Biochemist: An arginine at the end of a helix stands out in this site on a PqqD family protein from Megasphaera massiliensis. The target sequence is: MEYKVVYDWIKDKKPLNKALKSKDNQDLLIVCSSSLDIYYFNTTAALILKAANGKNTVDEIKKMFLMRFEVDESQLETDLVDTIRDLQWKNLIVLEA

The starting antibody Fv is: VH: QVQLQQSGTELKKPGASVKISCKATGYDIADSILEWIKQRPGHGLEWIGEILPKFDFLNYNENFKGKATFTANTSSNTVYMQLSSLTSEDSAVYYCARRENYNDRLYWGQGTLVTVSA VL: DIVMTQSQKFMSTSVGDRVSVTCKASQNIGNAAAWYQEKPGQSPKTLIYSTSKRASGVPDRFTGSASGTDFTLTITNVQSEDLAEYFCQQYYSLYTTFGGGTKLEIK

Structure prediction before any mutation:
């Protein structure tokens, strides 16, 4: 319920990747933030960052994930909320209108 | 019926570039995952990467970053792969392949032979 | 990267036999496995996707199965036209990867 309310608030927002640099290394994405912190991300966060072009809505990114993975839609919405909050906290994305 | 028609055989010299086309009929390229695969004798199949044109999403195998570049023209229903700075290691058959989603079969193009020699 | 290992590079069989081509994933990939057939002079053709689903037009004698990370393509009543190289693929992760291939020879 709380996750669905948060998802409904953000679903039409357009994530924009704010990373200075990124590089794939094996199964991880290595990302440098604007504050020069280095982070390592698995598949979910890596795909969000690669899709966060300021043009795709959160809901469109969800549809992309549903094309790429066998996952429950409700669980995916929860995972997107958690991951987007984490990326925002790390200054790696902003959510634009 | 779904069909992927690739451009023809390419003969190139080292240092040149090549652009391979993959024209789709029977579906809209904007609505599908399109992948590129390299095949060299003795090296099996290598995944180069994928493009999802609807989302402007590009995902490259790290080994092909800087080598391969994908573009799409949705009005002509065609995806392109450009290979830059060609070497003999780039001599291979290159396939485009389409999957509607992860649960669907992969539909293969006929392949494009690229030969790089001095 | 998720490694897909086809430990047998070559297999030999006879018409009418049953043969199993194996592929081991280096980690859990769920059901995101496929099998491809490449006949001499032809492009690869999808046989199996989602571990066990046959692609349209593929004969019933081709079946896919899994036990944990061990994936198997089984061909029953082998026919002479089954002479091909068979590849597994995982499409679970950020990078998709292929097995090294198994060449099936028909006597």
């Amino acid at each position: 319920m709380e996750y669905k309310v948060v998802y409904d608030w953000i679903k039409d927002k357009k994530p924009l990747n704010k990373a200075l640099k990124s590089k794939d290394n094996q199964d991880l994405l290595i990302v440098c933030s604007s504050s020069l912190d280095i982070y390592y991300f698995n598949t979910t966060a890596a795909l969000i960052l690669k899709a966060a072009n300021g043009k795709n809505t959160v809901d469109e990114i969800k549809k992309m994930f549903l094309m790429r993975f066998e996952v429950d839609e409700s669980q995916l919405e929860t995972d997107l909320v958690d991951t987007i909050r984490d990326l925002q906290w790390k200054n790696l994305i902003v959510l634009e209108a | 019926q779904v069909q992927l028609q690739q451009s023809g055989t390419e003969l190139k010299k080292p240092g040149a570039s090549v652009k391979i086309s993959c024209k789709a009929t029977g579906y809209d390229i904007a609505d599908s995952i399109l992948e590129w695969i390299k095949q060299r004798p003795g090296h099996g199949l290598e995944w180069i990467g994928e493009i999802l044109p609807k989302f402007d999403f590009l995902n490259y195998n790290e080994n092909f970053k800087g080598k391969a570049t994908f573009t799409a023209n949705t009005s002509s229903n065609t995806v392109y792969m450009q290979l830059s700075s060609l070497t003999s290691e780039d001599s291979a058959v290159y396939y485009c392949a389409r999957r509607e989603n992860y649960n669907d079969r992969l539909y293969w193009g006929q392949g494009t032979l690229v030969t790089v020699s001095a | 990267d998720i490694v897909m290992t086809q430990s047998q590079k070559f297999m030999s069989t006879s018409v009418g036999d049953r043969v199993s081509v194996t592929c081991k994933a280096s980690q859990n990939i769920g059901n995101a496995a496929a099998w491809y057939q490449e006949k001499p002079g032809q492009s690869p053709k999808t046989l199996i996707y989602s571990t066990s689903k046959r692609a349209s037009g593929v004969p019933d004698r081709f079946t896919g199965s899994a036990s944990g990370t061990d994936f198997t393509l089984t061909i029953t009543n082998v026919q002479s036209e089954d002479l091909a190289e068979y590849f597994c693929q995982q499409y679970y992760s950020l990078y998709t990867t292929f097995g090294g291939g198994t060449k099936l020879e028909i006597k």

Structural biologist: That is R68, which forms a salt bridge with VH E50. Nearby, VH F55 and VH F57 cover a helical surface around M64. Every structure here is computed, and every effect on binding is a model's judgment of the interface, not a measurement. Numbering is sequential along each chain, and residues without VH or VL belong to the target.

Biochemist: Is the VH Y102F variant worth pursuing?

Structural biologist: No, it is predicted to bind worse. This CDR-H3 ring still lies against R68, F69 and E70, but both hydrogen bonds to E70 disappear with the hydroxyl, which may explain the loss.

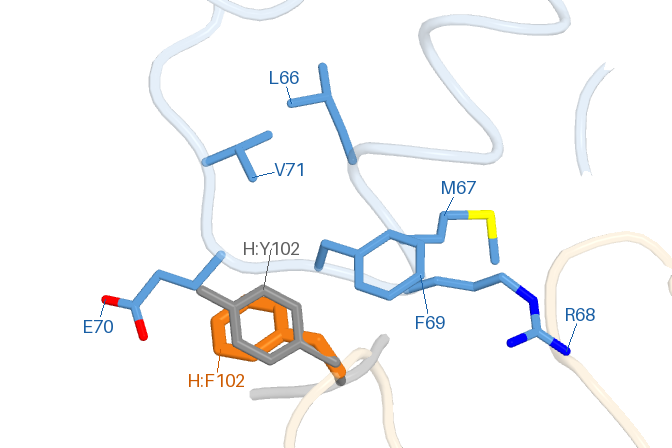
VH Y102F beside target M67, R68, F69 and E70, with the old side chain gray, the new one orange and target residues blue. Each close-up shows one of several predicted models, with close polar atoms joined by dashes; the description keeps to bonds found in a majority of the models.

Biochemist: Would swapping the starting design for VH D31E + VH N101L + VL N31D improve our hit?

Structural biologist: No, a large predicted setback, with no reliable pose. Beforehand, VH N101 touches M67, VH D31 grazes it, and VL N31 hydrogen-bonds to E70. An aspartate might repel E70, but no edit is isolated.

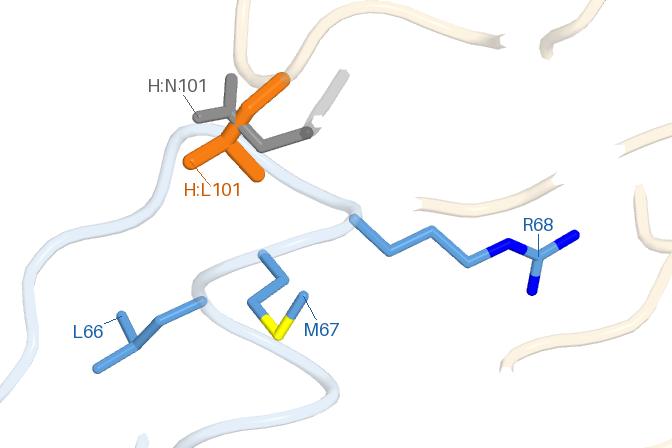
VH N101L near target L66, M67 and R68.

Biochemist: How does VL T96S rate for affinity?

Structural biologist: Positive, by prediction, so it becomes the current lead. Neither side chain at this CDR-L3 position steadily touches the target, and VL L94 loses a backbone hydrogen bond to R68. The contacts don't explain the gain.

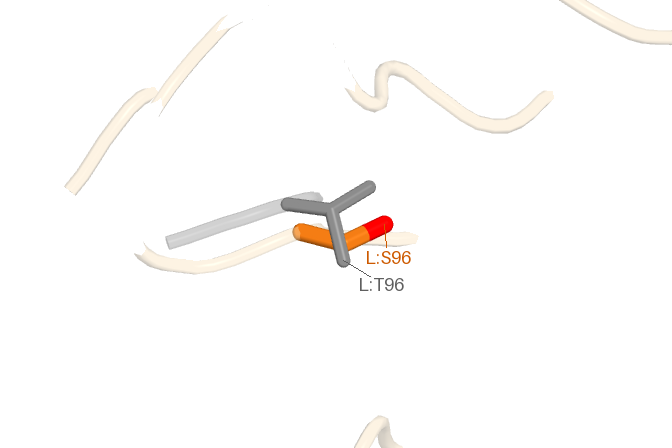
VL T96S, with no target residue close enough to draw.

Biochemist: Would VH D31M + VH F55V + VH Y102K compromise the hold?

Structural biologist: Yes, severely in the model, which cannot place the binder confidently. In the current lead, VH F55 rests on E60, K63 and M64, and VH Y102 on R68 through E70. Removing both rings plausibly strips away too much packing.

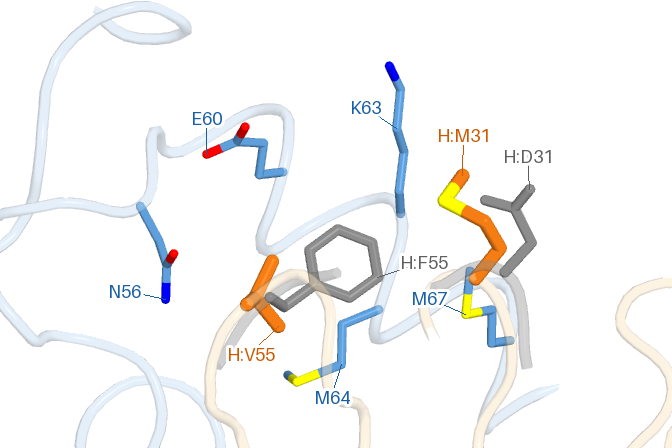
VH F55V and VH D31M near target E60, K63, M64 and M67.

Biochemist: Is VH E50Y + VH F55N + VH Y102K beneficial for engagement?

Structural biologist: No, it is predicted to be highly detrimental, and the pose is uncertain. The same two rings go, along with the acid that pairs with R68, so lost packing and lost charge pairing may both contribute.

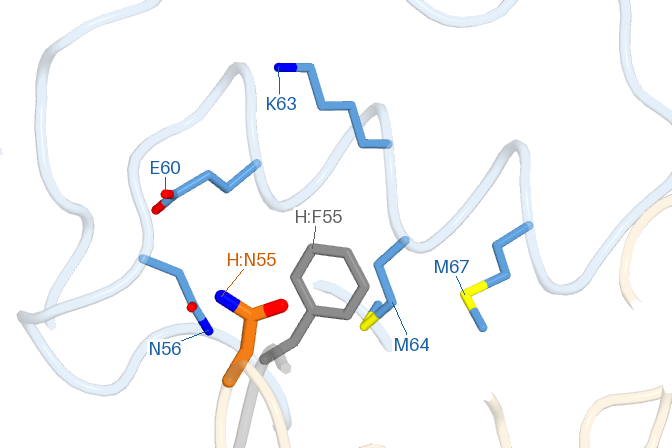
VH F55N, laid onto the earlier design's pose, near target N56, E60 and M64.

Biochemist: Is VH L58I + VH Y102K + VL Y95T worth pursuing?

Structural biologist: No, computed binding is worse. The lysine keeps the backbone bond to M67 but loses the packing along R68 through E70, while the threonine gives up tyrosine's hydrogen bond and packing with D24. Either loss could matter. VH position 58 makes no steady contact either way.

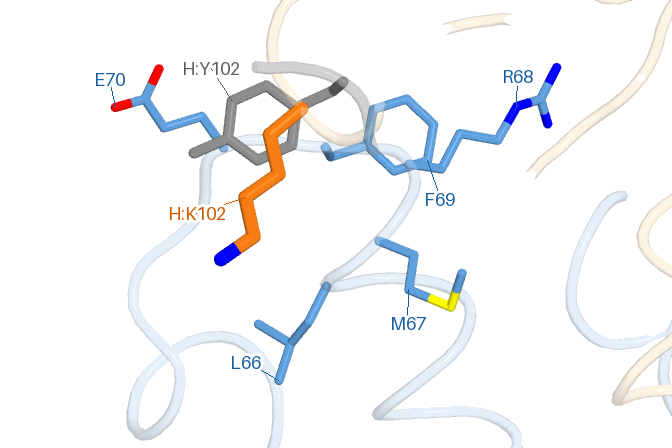
VH Y102K beside target M67, R68, F69 and E70.

Biochemist: Would moving to VH F55N + VH N101I + VL L94I improve our hit?

Structural biologist: No, a major setback is expected, with no trustworthy pose. The original residues touch the M64 patch, M67 and L47, respectively. A small polar asparagine may cover that patch poorly, though either branched isoleucine could also fit badly.

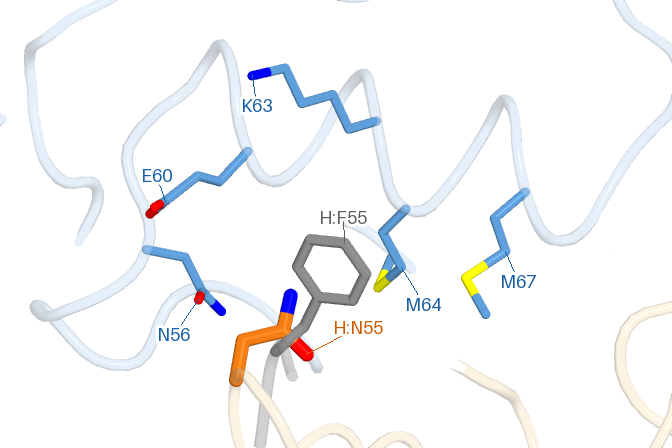
VH F55N, overlaid on the earlier design's pose, beside target E60, K63 and M64.

Biochemist: How would you rate VH L52D + VL Y92L + VL S93A?

Structural biologist: Most likely negative for predicted affinity. VH D52 gains a salt bridge to R68, but VL A93 loses a backbone bond to it and touches D27 instead. VL L92 stays marginal, and VH N101 leaves M67. The added charge pair apparently cannot compensate.

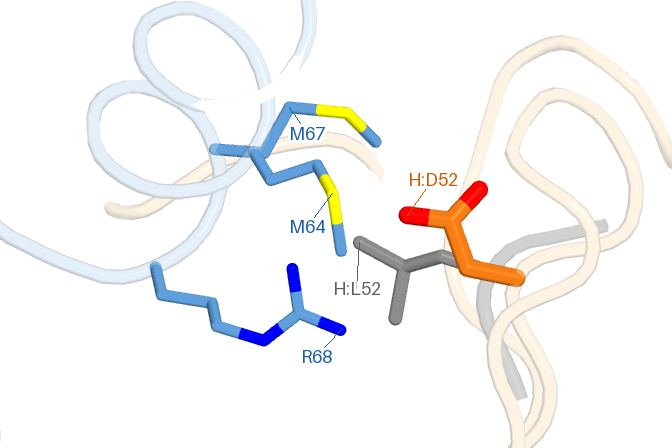
VH L52D near target M64, M67 and R68.

Biochemist: Would VH F57Q + VH Y102R + VL Y91F compromise the hold?

Structural biologist: Yes, the modelled hold weakens, although the arginine pairs with E70. The glutamine keeps only M64, losing L47, K50 and A51. The VL Y91 backbone bond to R68 and the VH K65 salt bridge to D24 also vanish. Together these losses probably outweigh the gain.

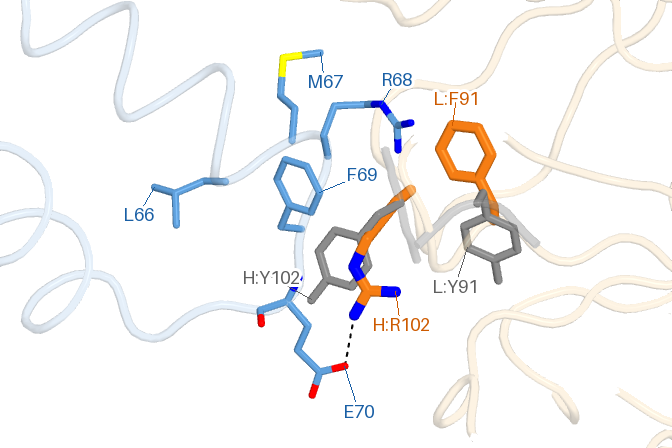
VH Y102R and VL Y91F near target R68, F69 and E70.

Biochemist: Can VH F57S + VH Y102L + VL S93R be regarded as beneficial?

Structural biologist: No, it computes as strongly detrimental, without a dependable pose. Two well-packed rings disappear, and a positive charge arrives where the backbone bonds to R68. Any of these could be responsible.

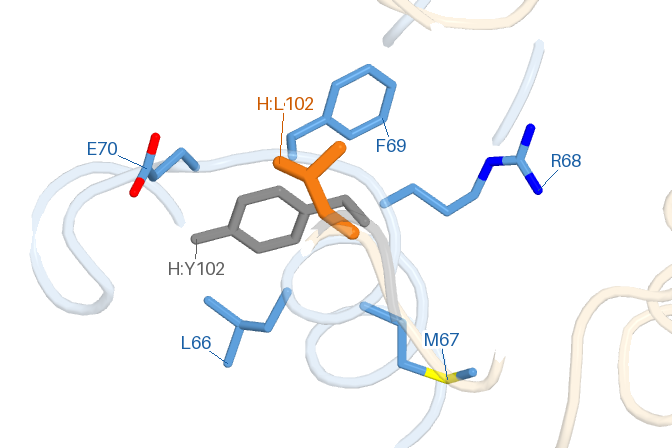
VH Y102L beside target M67, R68, F69 and E70.

Biochemist: Is VH F55Y worth pursuing?

Structural biologist: Not for binding, which is predicted to be about unchanged, so the current lead stays. Tyrosine keeps the backbone bond to N56 and the packing on E60, K63 and M64. Its hydroxyl seems to add little.

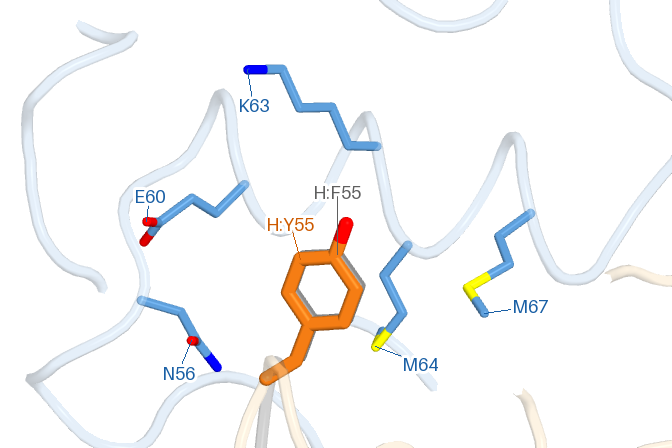
VH F55Y near target N56, E60, K63 and M64.

Biochemist: Would swapping in VH L52F improve our hit?

Structural biologist: No, it is a lateral change in the model and isn't kept. The larger CDR-H2 side chain settles against M64 and M67, which leucine only brushes, without evident benefit.

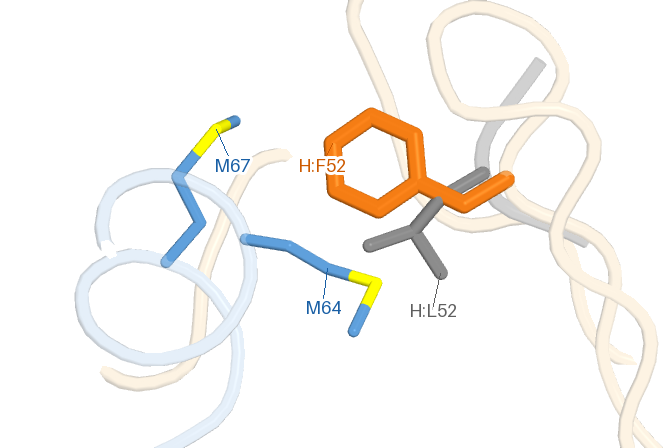
VH L52F beside target M64 and M67.

Biochemist: How does VL S93G rate?

Structural biologist: Positive for expected affinity, and it joins the current lead. Serine's backbone bond to R68 gives way to a glancing contact, so the contacts don't explain it. Glycine may let CDR-L3 adopt a less strained shape.

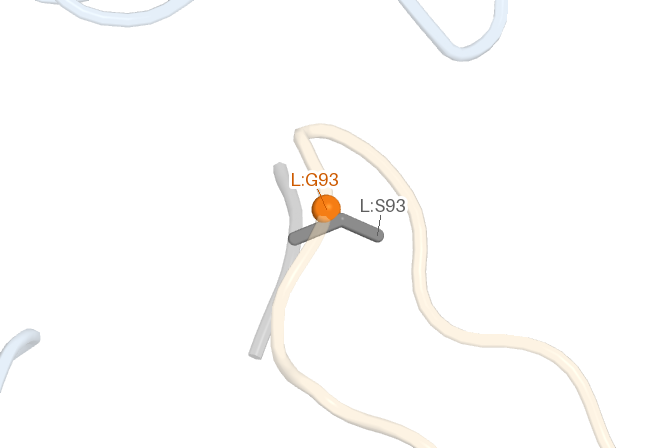
VL S93G, with no target residue near enough to show.

Biochemist: Would VL S96R compromise the hold?

Structural biologist: Yes, that is the prediction. A position with no steady contact now puts positive charge near R68, and VL Y91 loses its backbone bond to that residue. Repulsion or crowding may be the cost in this setting.

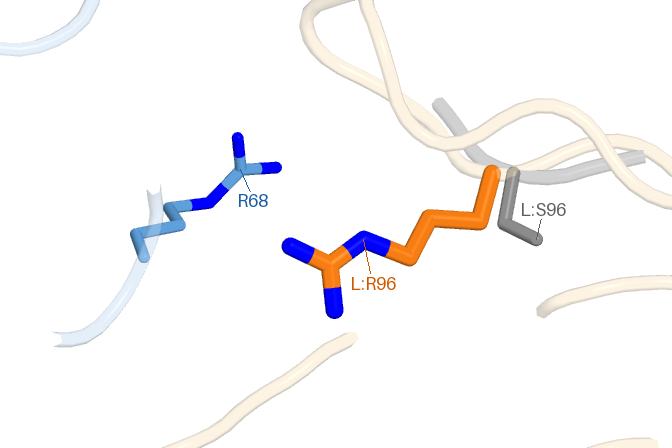
VL S96R beside target R68.

Biochemist: Is VH F55Y + VH F57V + VL S96R beneficial for engagement?

Structural biologist: Yes, it is predicted to be, and all three enter the current lead. VH Y55 packs against N56, E60 and M64. VH V57 gives up L47 but keeps K50, A51 and M64. VL R96 still sits near R68, while VH E62 no longer lies near the like-charged D24. Since the tyrosine alone looks neutral and the arginine alone harmful, the valine or the combination may be responsible.

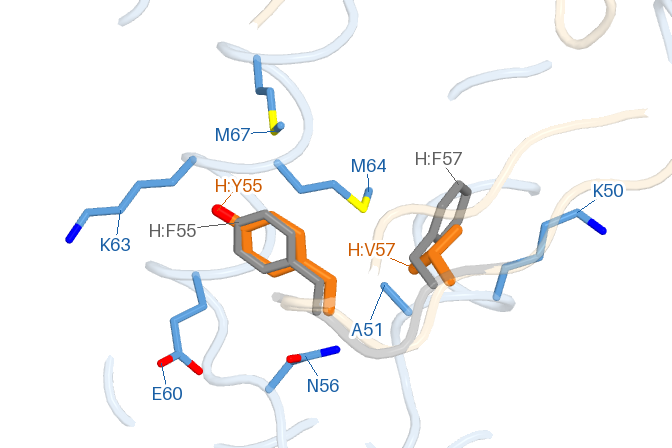
VH F55Y and VH F57V near target K50, A51, N56 and M64.

Biochemist: Is VH Y55F + VH N101G + VL G93S worth pursuing?

Structural biologist: No, it is predicted to bind far worse. VH F55 retains similar packing and VL S93 regains its backbone bond to R68, but VH G101 hardly reaches M67, and the VL N-terminus loses bonds to Q26 and D27. Those losses may compound the reversal of the helpful VL glycine.

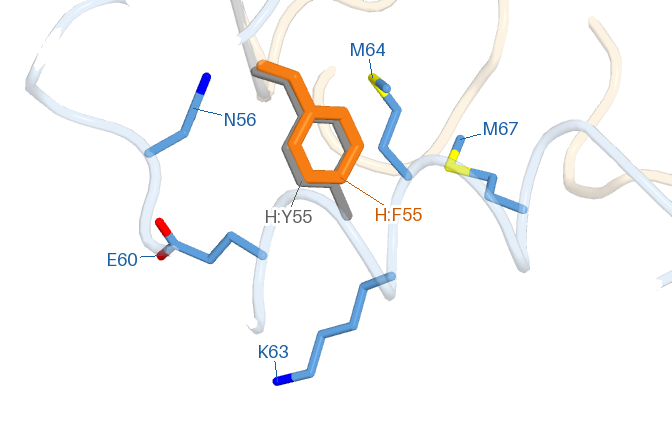
VH Y55F near target N56, E60, K63 and M64.

Biochemist: Would swapping the current lead for VH L52F + VH L58R + VL A32S improve our hit?

Structural biologist: Yes, a predicted improvement, and all three are kept. VH F52 reaches R68 as well as M64. VH R58 only grazes K50, as leucine does, and VL S32 has no steady contact. VH Y102 stops packing on R68, but the VL Y91 and VL G93 backbones bond to it, and VH N59 bonds to K50. The gain may be cooperative, since VH L52F alone is neutral on an earlier lead.

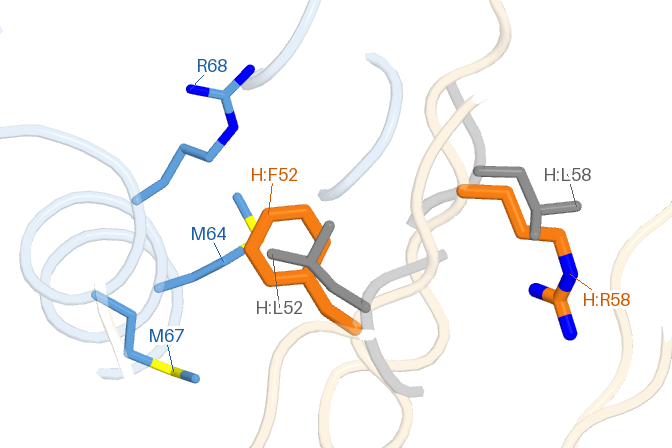
VH L52F and VH L58R with target M64, M67 and R68.

Biochemist: Which design comes out best overall?

Structural biologist: That last variant, predicted to bind far better than the start. It carries VH L52F + VH F55Y + VH F57V + VH L58R + VL A32S + VL S93G + VL T96R, giving: VH: QVQLQQSGTELKKPGASVKISCKATGYDIADSILEWIKQRPGHGLEWIGEIFPKYDVRNYNENFKGKATFTANTSSNTVYMQLSSLTSEDSAVYYCARRENYNDRLYWGQGTLVTVSA VL: DIVMTQSQKFMSTSVGDRVSVTCKASQNIGNSAAWYQEKPGQSPKTLIYSTSKRASGVPDRFTGSASGTDFTLTITNVQSEDLAEYFCQQYYGLYRTFGGGTKLEIK

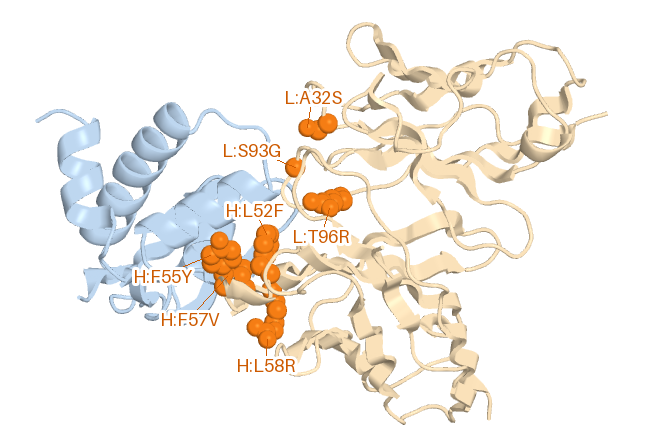
The final complex, with the target pale blue, the binder pale orange and side chains that differ from the start as orange spheres.

Biochemist: What does this target want from a binder?

Structural biologist: The predictions favor surrounding R68 with an acid at VH 50, nonpolar packing from VH 33 and VH 52, and CDR-L3 backbone hydrogen bonds, with glycine at VL 93. The surface around M64 suits either phenylalanine or tyrosine at VH 55 and a hydrophobic residue at VH 57, where valine can suffice. They also favor keeping VH N101 against M67, VH Y102 along F69 and E70, and VL Y95 by the loop following D24.

Variants that put small polar residues at VH 55 or VH 57, or replace VH Y102, all fare worse, though mostly with other edits present. Charge alone is a poor guide: new salt bridges appear in losing variants, while VL R96 beside R68 hurts alone yet belongs to the best predicted design.